Client: The target is shikimate kinase 1 from Proteus, with this sequence: MENIVYLIGPRGAGKTTVGKALSLSLNHEFIDTDYWITNKYQQTISSMVENKGWDFFRKIESEALIQVSQPNRVISTGGGMILADNNRAYMKSKGVTIYLQASLETLVSRLSDDPNVAQRPSLTGQTLLSEIQSVLTEREALYLQCSDIIVDAGLSISEIIKTILTKLPK

My starting design is an 85-residue minibinder: SEEEIVEIMLEILREVKEENEEIEESLMRPYLAYIFANDDPESEESKPLDELVDKTLRAFVRIEEELNDLELELKQLREEVRKNQ

Where does it sit?

Consultant: Binder helix 1 lies across the target's K20, A21 and L24 and reaches S158, I161 and L165. Helix 2 runs from the target's I157, past T16, T17 and the stretch around D114, to Y35 and the Q42 loop. Every structure and binding change I describe is a computational prediction, not an observation.

Client: What does E25S/N68Q do?

Consultant: It ranks level with the start, which stays the best design so far. In helix 2, N68 rests against the target's Y35, and the longer glutamine adds hydrogen bonds to Y35 and T38. In helix 1, serine gives up E25's contact with the target's L24. The changes may offset each other, or both may matter little.

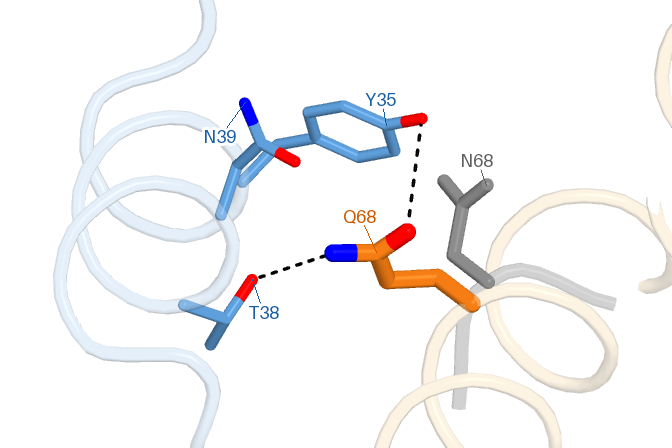
Binder substitution N68Q beside target Y35, T38 and N39, with the old side chain gray, the new one orange and target residues blue. Only one of the repeated predictions is pictured each time, with dashes for its possible hydrogen bonds; the text goes by what most predictions agree on, which may be fewer bonds.

Client: And E24A/Y31T?

Consultant: Predicted affinity is essentially unchanged, so neither is kept. These helix 1 substitutions remove E24's salt bridge to the target's K20 and Y31's contact with its S158. The binder's E64 also pairs with K20, which may make E24 dispensable.

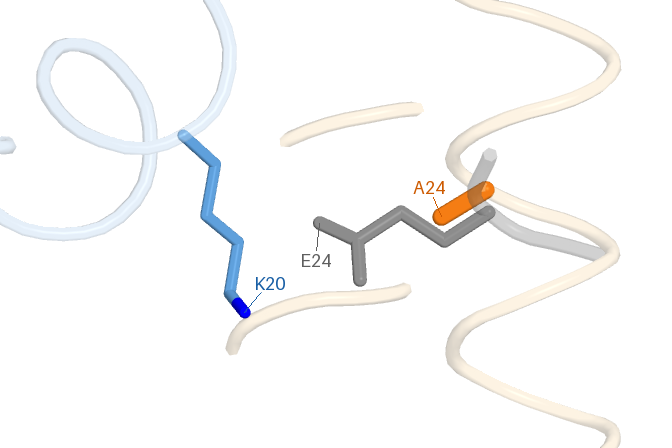
Binder substitution E24A, with target K20.

Client: How does I23A/R58Y fare?

Consultant: This mutant ranks higher and becomes the best design so far. R58, in helix 2, lies against the target's T17 but brings its positive charge near the target's R110. Tyrosine removes that repulsion, hydrogen-bonds to R110, and packs against T17, R110 and I157. That is the likely source of the gain, since binder position 23 makes no lasting contact either way, though the two are not tested separately.

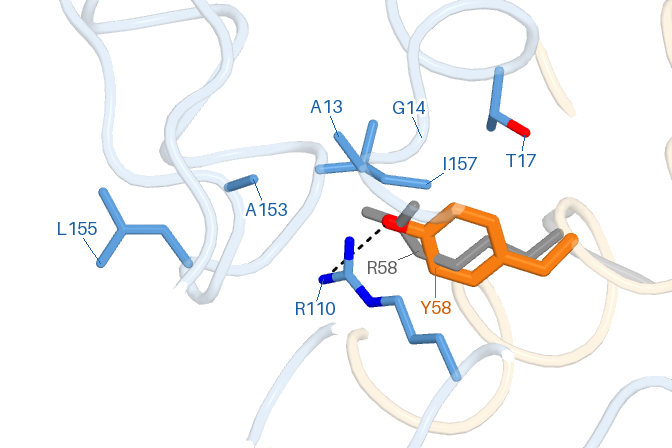
Binder substitution R58Y among target residues including T17, R110 and I157.

Client: What about L32Y/D50N on that background?

Consultant: It is expected to be a weaker binder and is dropped. L32, in helix 1, sits on the target's hydrophobic A21 and L24. Tyrosine keeps A21 and reaches the target's I157, but loses L24, as does the binder's E25. In helix 2, asparagine loses only D50's faint contact with the target's S156 and S158, so I suspect the ring fits the patch less well than leucine.

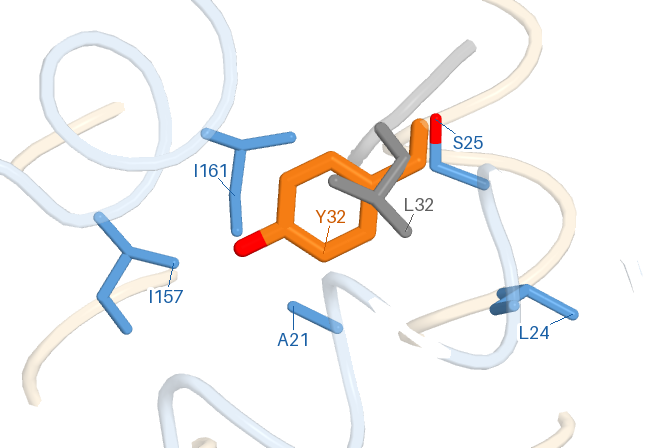
Binder substitution L32Y, with target A21, L24, S25, I157 and I161.

Client: Does D50E/V61T change anything?

Consultant: By the score it ties with the best design so far, which stands. V61, in helix 2, contacts the target's T16 and T17. Threonine is similar in shape, keeps T16 and hydrogen-bonds to T17, apparently an even trade. Glutamate at binder position 50 only grazes the target, as aspartate does.

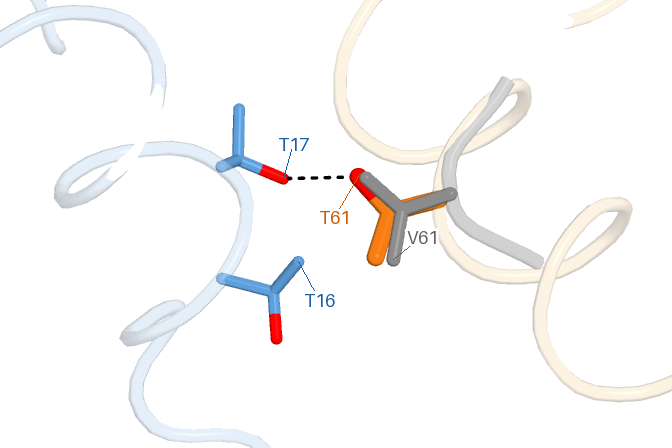
Binder substitution V61T, with target T16 and T17.

Client: And R29F/D50H?

Consultant: The ranking hardly moves, and the pair is set aside. R29, in helix 1, only brushes the target's L24, and phenylalanine finds no stable partner, so its hydrophobic ring goes unused. Histidine at position 50 just skims the target's S158.

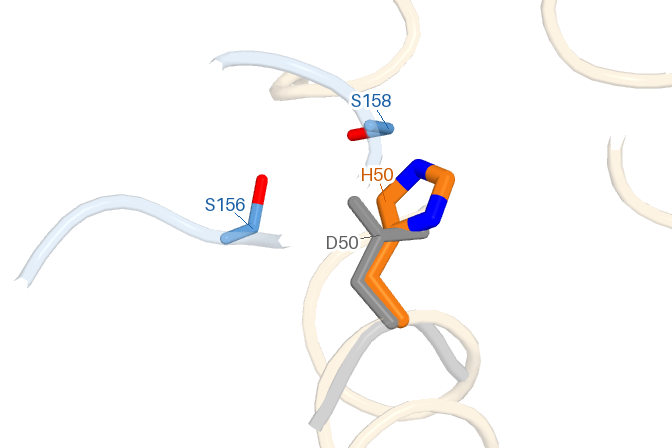
Binder substitution D50H, with target S156 and S158.

Client: What happens with M28I/R62A?

Consultant: Predicted affinity stays about the same, so nothing carries forward. In helix 1, isoleucine keeps M28's contacts with the target's A21 and L24 but not K20. In helix 2, alanine loses R62's contact with the target's D114, while its backbone hydrogen-bonds to the target's N116. A shorter hydrophobic side chain seems adequate at 28.

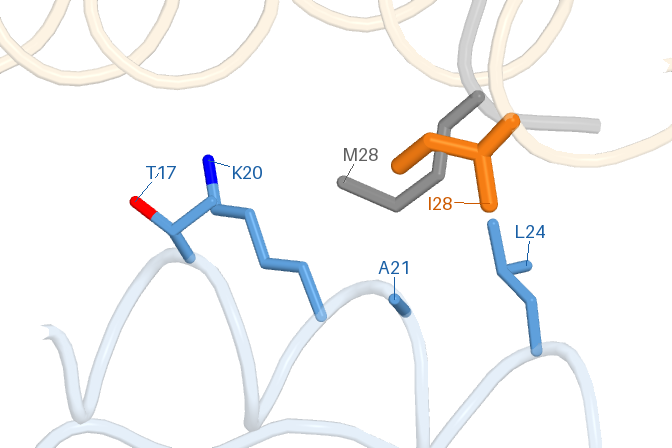
Binder substitution M28I, with target T17, K20, A21 and L24.

Client: What about D50H/L52T?

Consultant: It is superior by the score and is now the best design so far. The contacts don't explain why: H50 only skims the target's S158, and binder position 52, also in helix 2, has no lasting contact as leucine or threonine. D50H brings no gain alongside R29F, so L52T or the combination may matter, but neither is isolated.

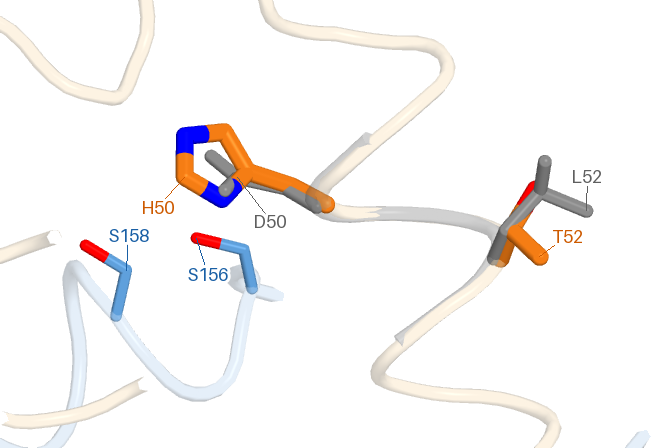
Binder substitutions D50H and L52T, with target S156 and S158.

Client: How does L32S/E64Q compare?

Consultant: Its predicted affinity is much lower, and it is discarded. Small, polar serine only grazes the target's A21 and S25, where leucine covers A21 and L24. In helix 2, neutral glutamine loses E64's salt bridge to the target's K20. Either loss could be costly, and their shares can't be separated.

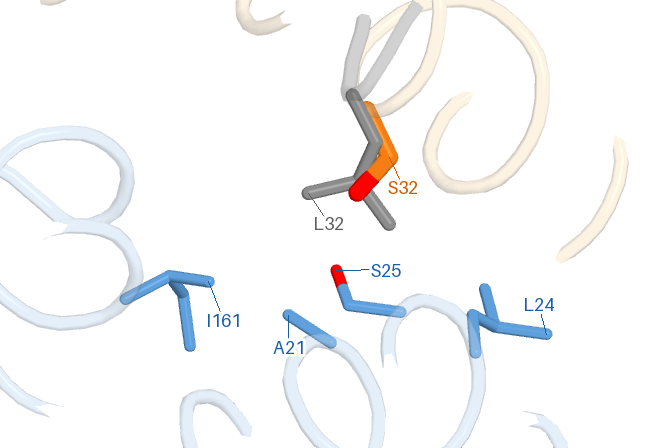
Binder substitution L32S, with target A21, L24, S25 and I161.

Client: And E42Y/K75Y?

Consultant: This mutant ranks about equal and is not adopted. E42, in the binder's loop, hydrogen-bonds to the target's S156 but sits against its like-charged E159. Tyrosine removes that repulsion and bonds to the target's S158 instead. In helix 2, Y75 replaces lysine's hydrogen bond to the target's Q42 with packing. The binder's L32 and Y58 also lose some contact, which may cancel any benefit.

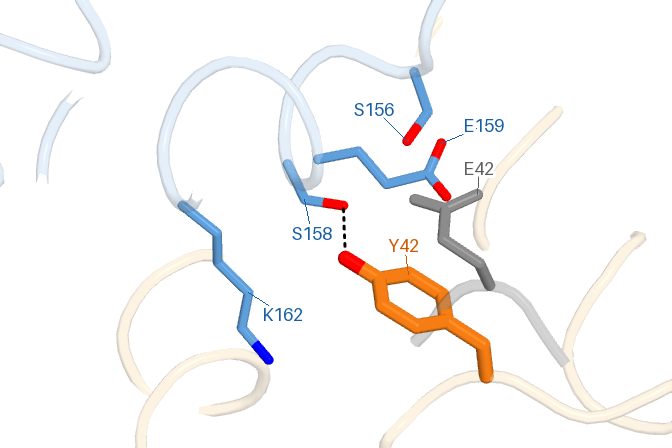
Binder substitution E42Y, with target S156, S158, E159 and K162.

Client: What does L32N/E64N give?

Consultant: A far weaker binder is expected, so the best design so far stands. N32 hydrogen-bonds to the target's S25 and the backbone of its A21, in place of leucine's packing, while N64 loses the bridge to the target's K20. The new bonds evidently don't make up for the losses, perhaps because polar groups must shed water to form them.

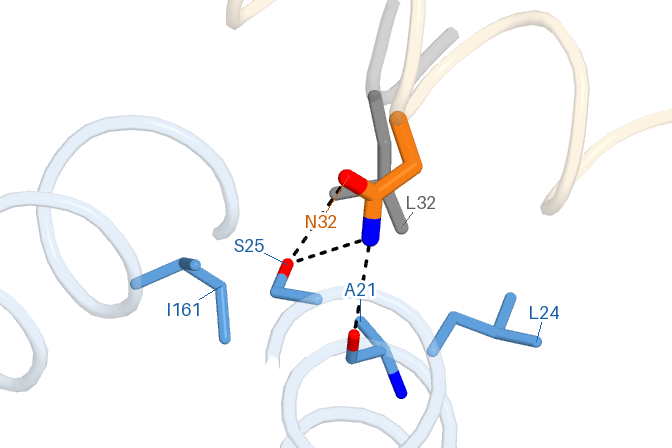
Binder substitution L32N, with target A21, L24, S25 and I161.

Client: And Y31S/E64R?

Consultant: It ranks lower and is not kept. Arginine lies against the target's K20, turning attraction into repulsion. The binder's E21 picks up a salt bridge to K20, but its M28 loses contact with K20 and A21. Serine forfeits only Y31's slight touch on the target's S158, and Y31T is tolerated in an earlier pair, so the charge reversal is the likelier cause.

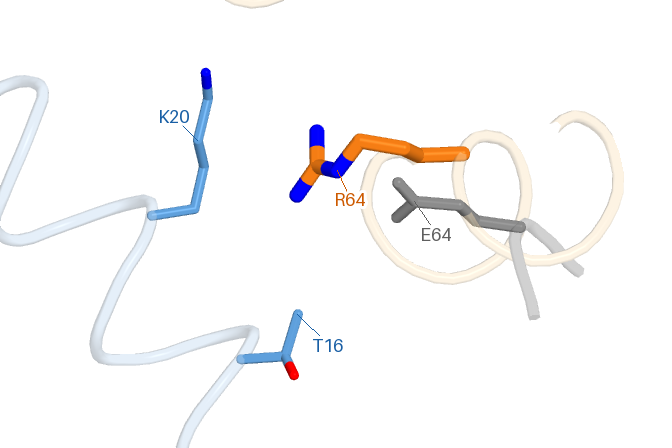
Binder substitution E64R, with target T16 and K20.

Client: What about F36V/P41L?

Consultant: Predicted affinity is comparable, and both are left behind. F36, in helix 1, covers the target's I161, K162 and L165, and valine loses all that. However, leucine in the binder's loop adds the target's S158 to proline's contact with K162, and the binder's L32 and I35 now reach I161. These neighbours may be compensating.

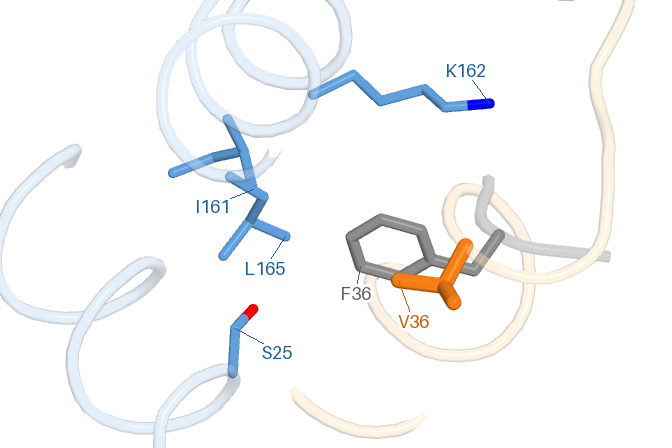
Binder substitution F36V, with target S25, I161, K162 and L165.

Client: How does S46A/E66Q do?

Consultant: Predicted affinity is higher, making this the best design so far. E66, in helix 2, touches the target's N116 and lies near its negatively charged D114. Glutamine sheds the charge and settles on the target's P115, while the binder's R62 gains contact with P115 and a hydrogen bond to the backbone of the target's D113. Relieved repulsion is plausible, although A46, which makes no lasting contact, could help by stabilizing helix 2.

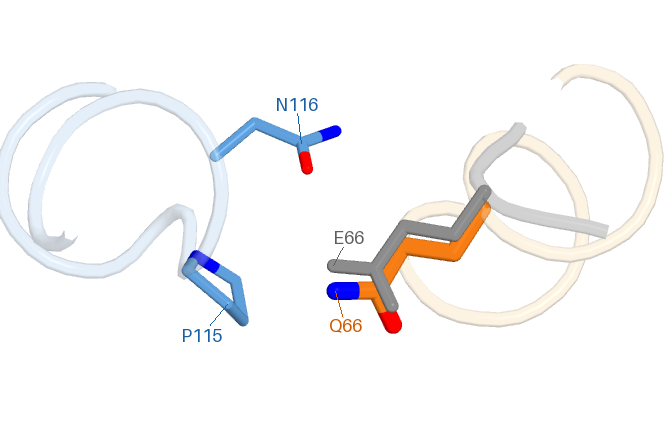
Binder substitution E66Q, with target P115 and N116.

Client: And P48R/A59K?

Consultant: It is inferior by the score and is dropped. Neither helix 2 position holds a contact with the target before or after, so there is no direct explanation. The binder's loop does rearrange: P41 loses the target's K162, D39 gains a salt bridge to it, and E42 loses its bond to the target's S158. Removing the nearby proline may be responsible.

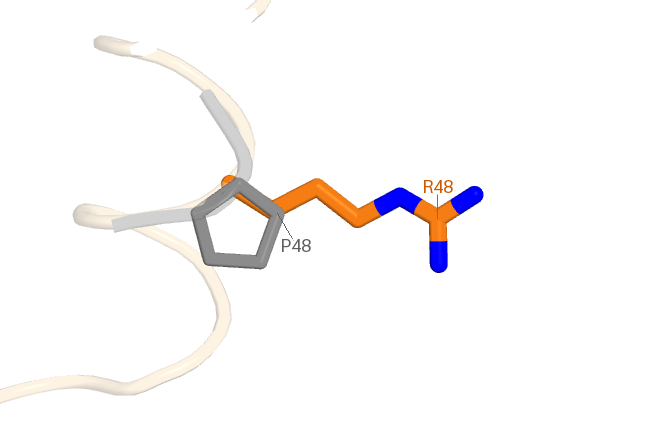
Binder substitution P48R, with no target residue near enough to be drawn.

Client: What does E19A/E65R do?

Consultant: It ranks about the same and is not retained. In helix 2, arginine removes E65's repulsion with the target's D114 and hydrogen-bonds to its T16, but the binder's R62 loses the target's P115. Position 19, in helix 1, has no stable contact either way. Removing a like charge near D114 thus doesn't guarantee a gain.

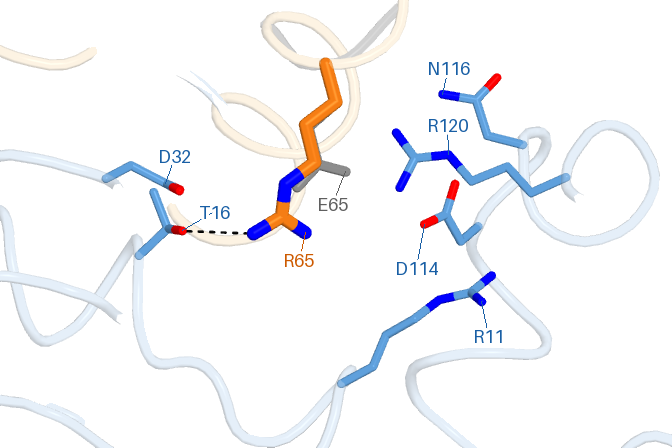
Binder substitution E65R among target residues including T16 and D114.

Client: Which design is best overall?

Consultant: The one carrying I23A/S46A/D50H/L52T/R58Y/E66Q. It ranks far higher than the start, and its interface is predicted with confidence.

Its sequence is: SEEEIVEIMLEILREVKEENEEAEESLMRPYLAYIFANDDPESEEAKPLHETVDKTLYAFVRIEEQLNDLELELKQLREEVRKNQ

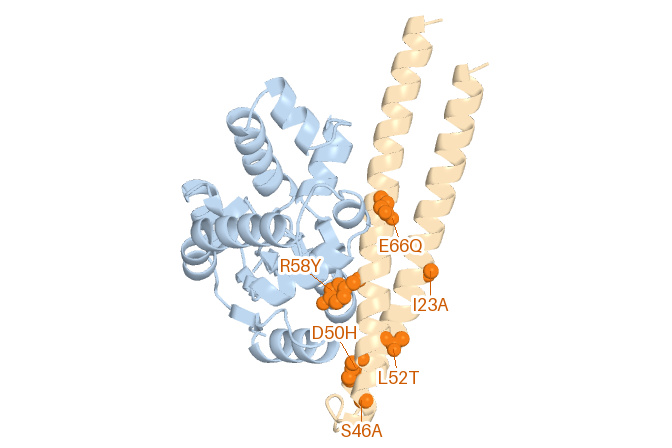
The whole final complex, with the target pale blue, the binder pale orange and side chains that differ from the start as orange spheres.

Client: So what does this target want from a binder?

Consultant: The predictions favor leucine at binder position 32, on the target's A21 and L24, and glutamate at 64, facing its K20. Every mutant altering either ranks lower, and those altering both rank far lower, though none changes one alone. They also favor tyrosine at 58, among the target's T17, R110 and I157, and neutral glutamine at 66, beside its P115; each arrives with a partner substitution.

The supporting binder positions look more flexible: methionine or isoleucine at 28, valine or threonine at 61, and phenylalanine at 36, whose loss is tolerated alongside leucine at 41. The predictions argue against polar or bulky aromatic side chains at 32, positive charge at 58 or 64, and the P48R/A59K pair. Extra hydrogen bonds, such as those from Q68 or R65, do not by themselves signal higher predicted affinity.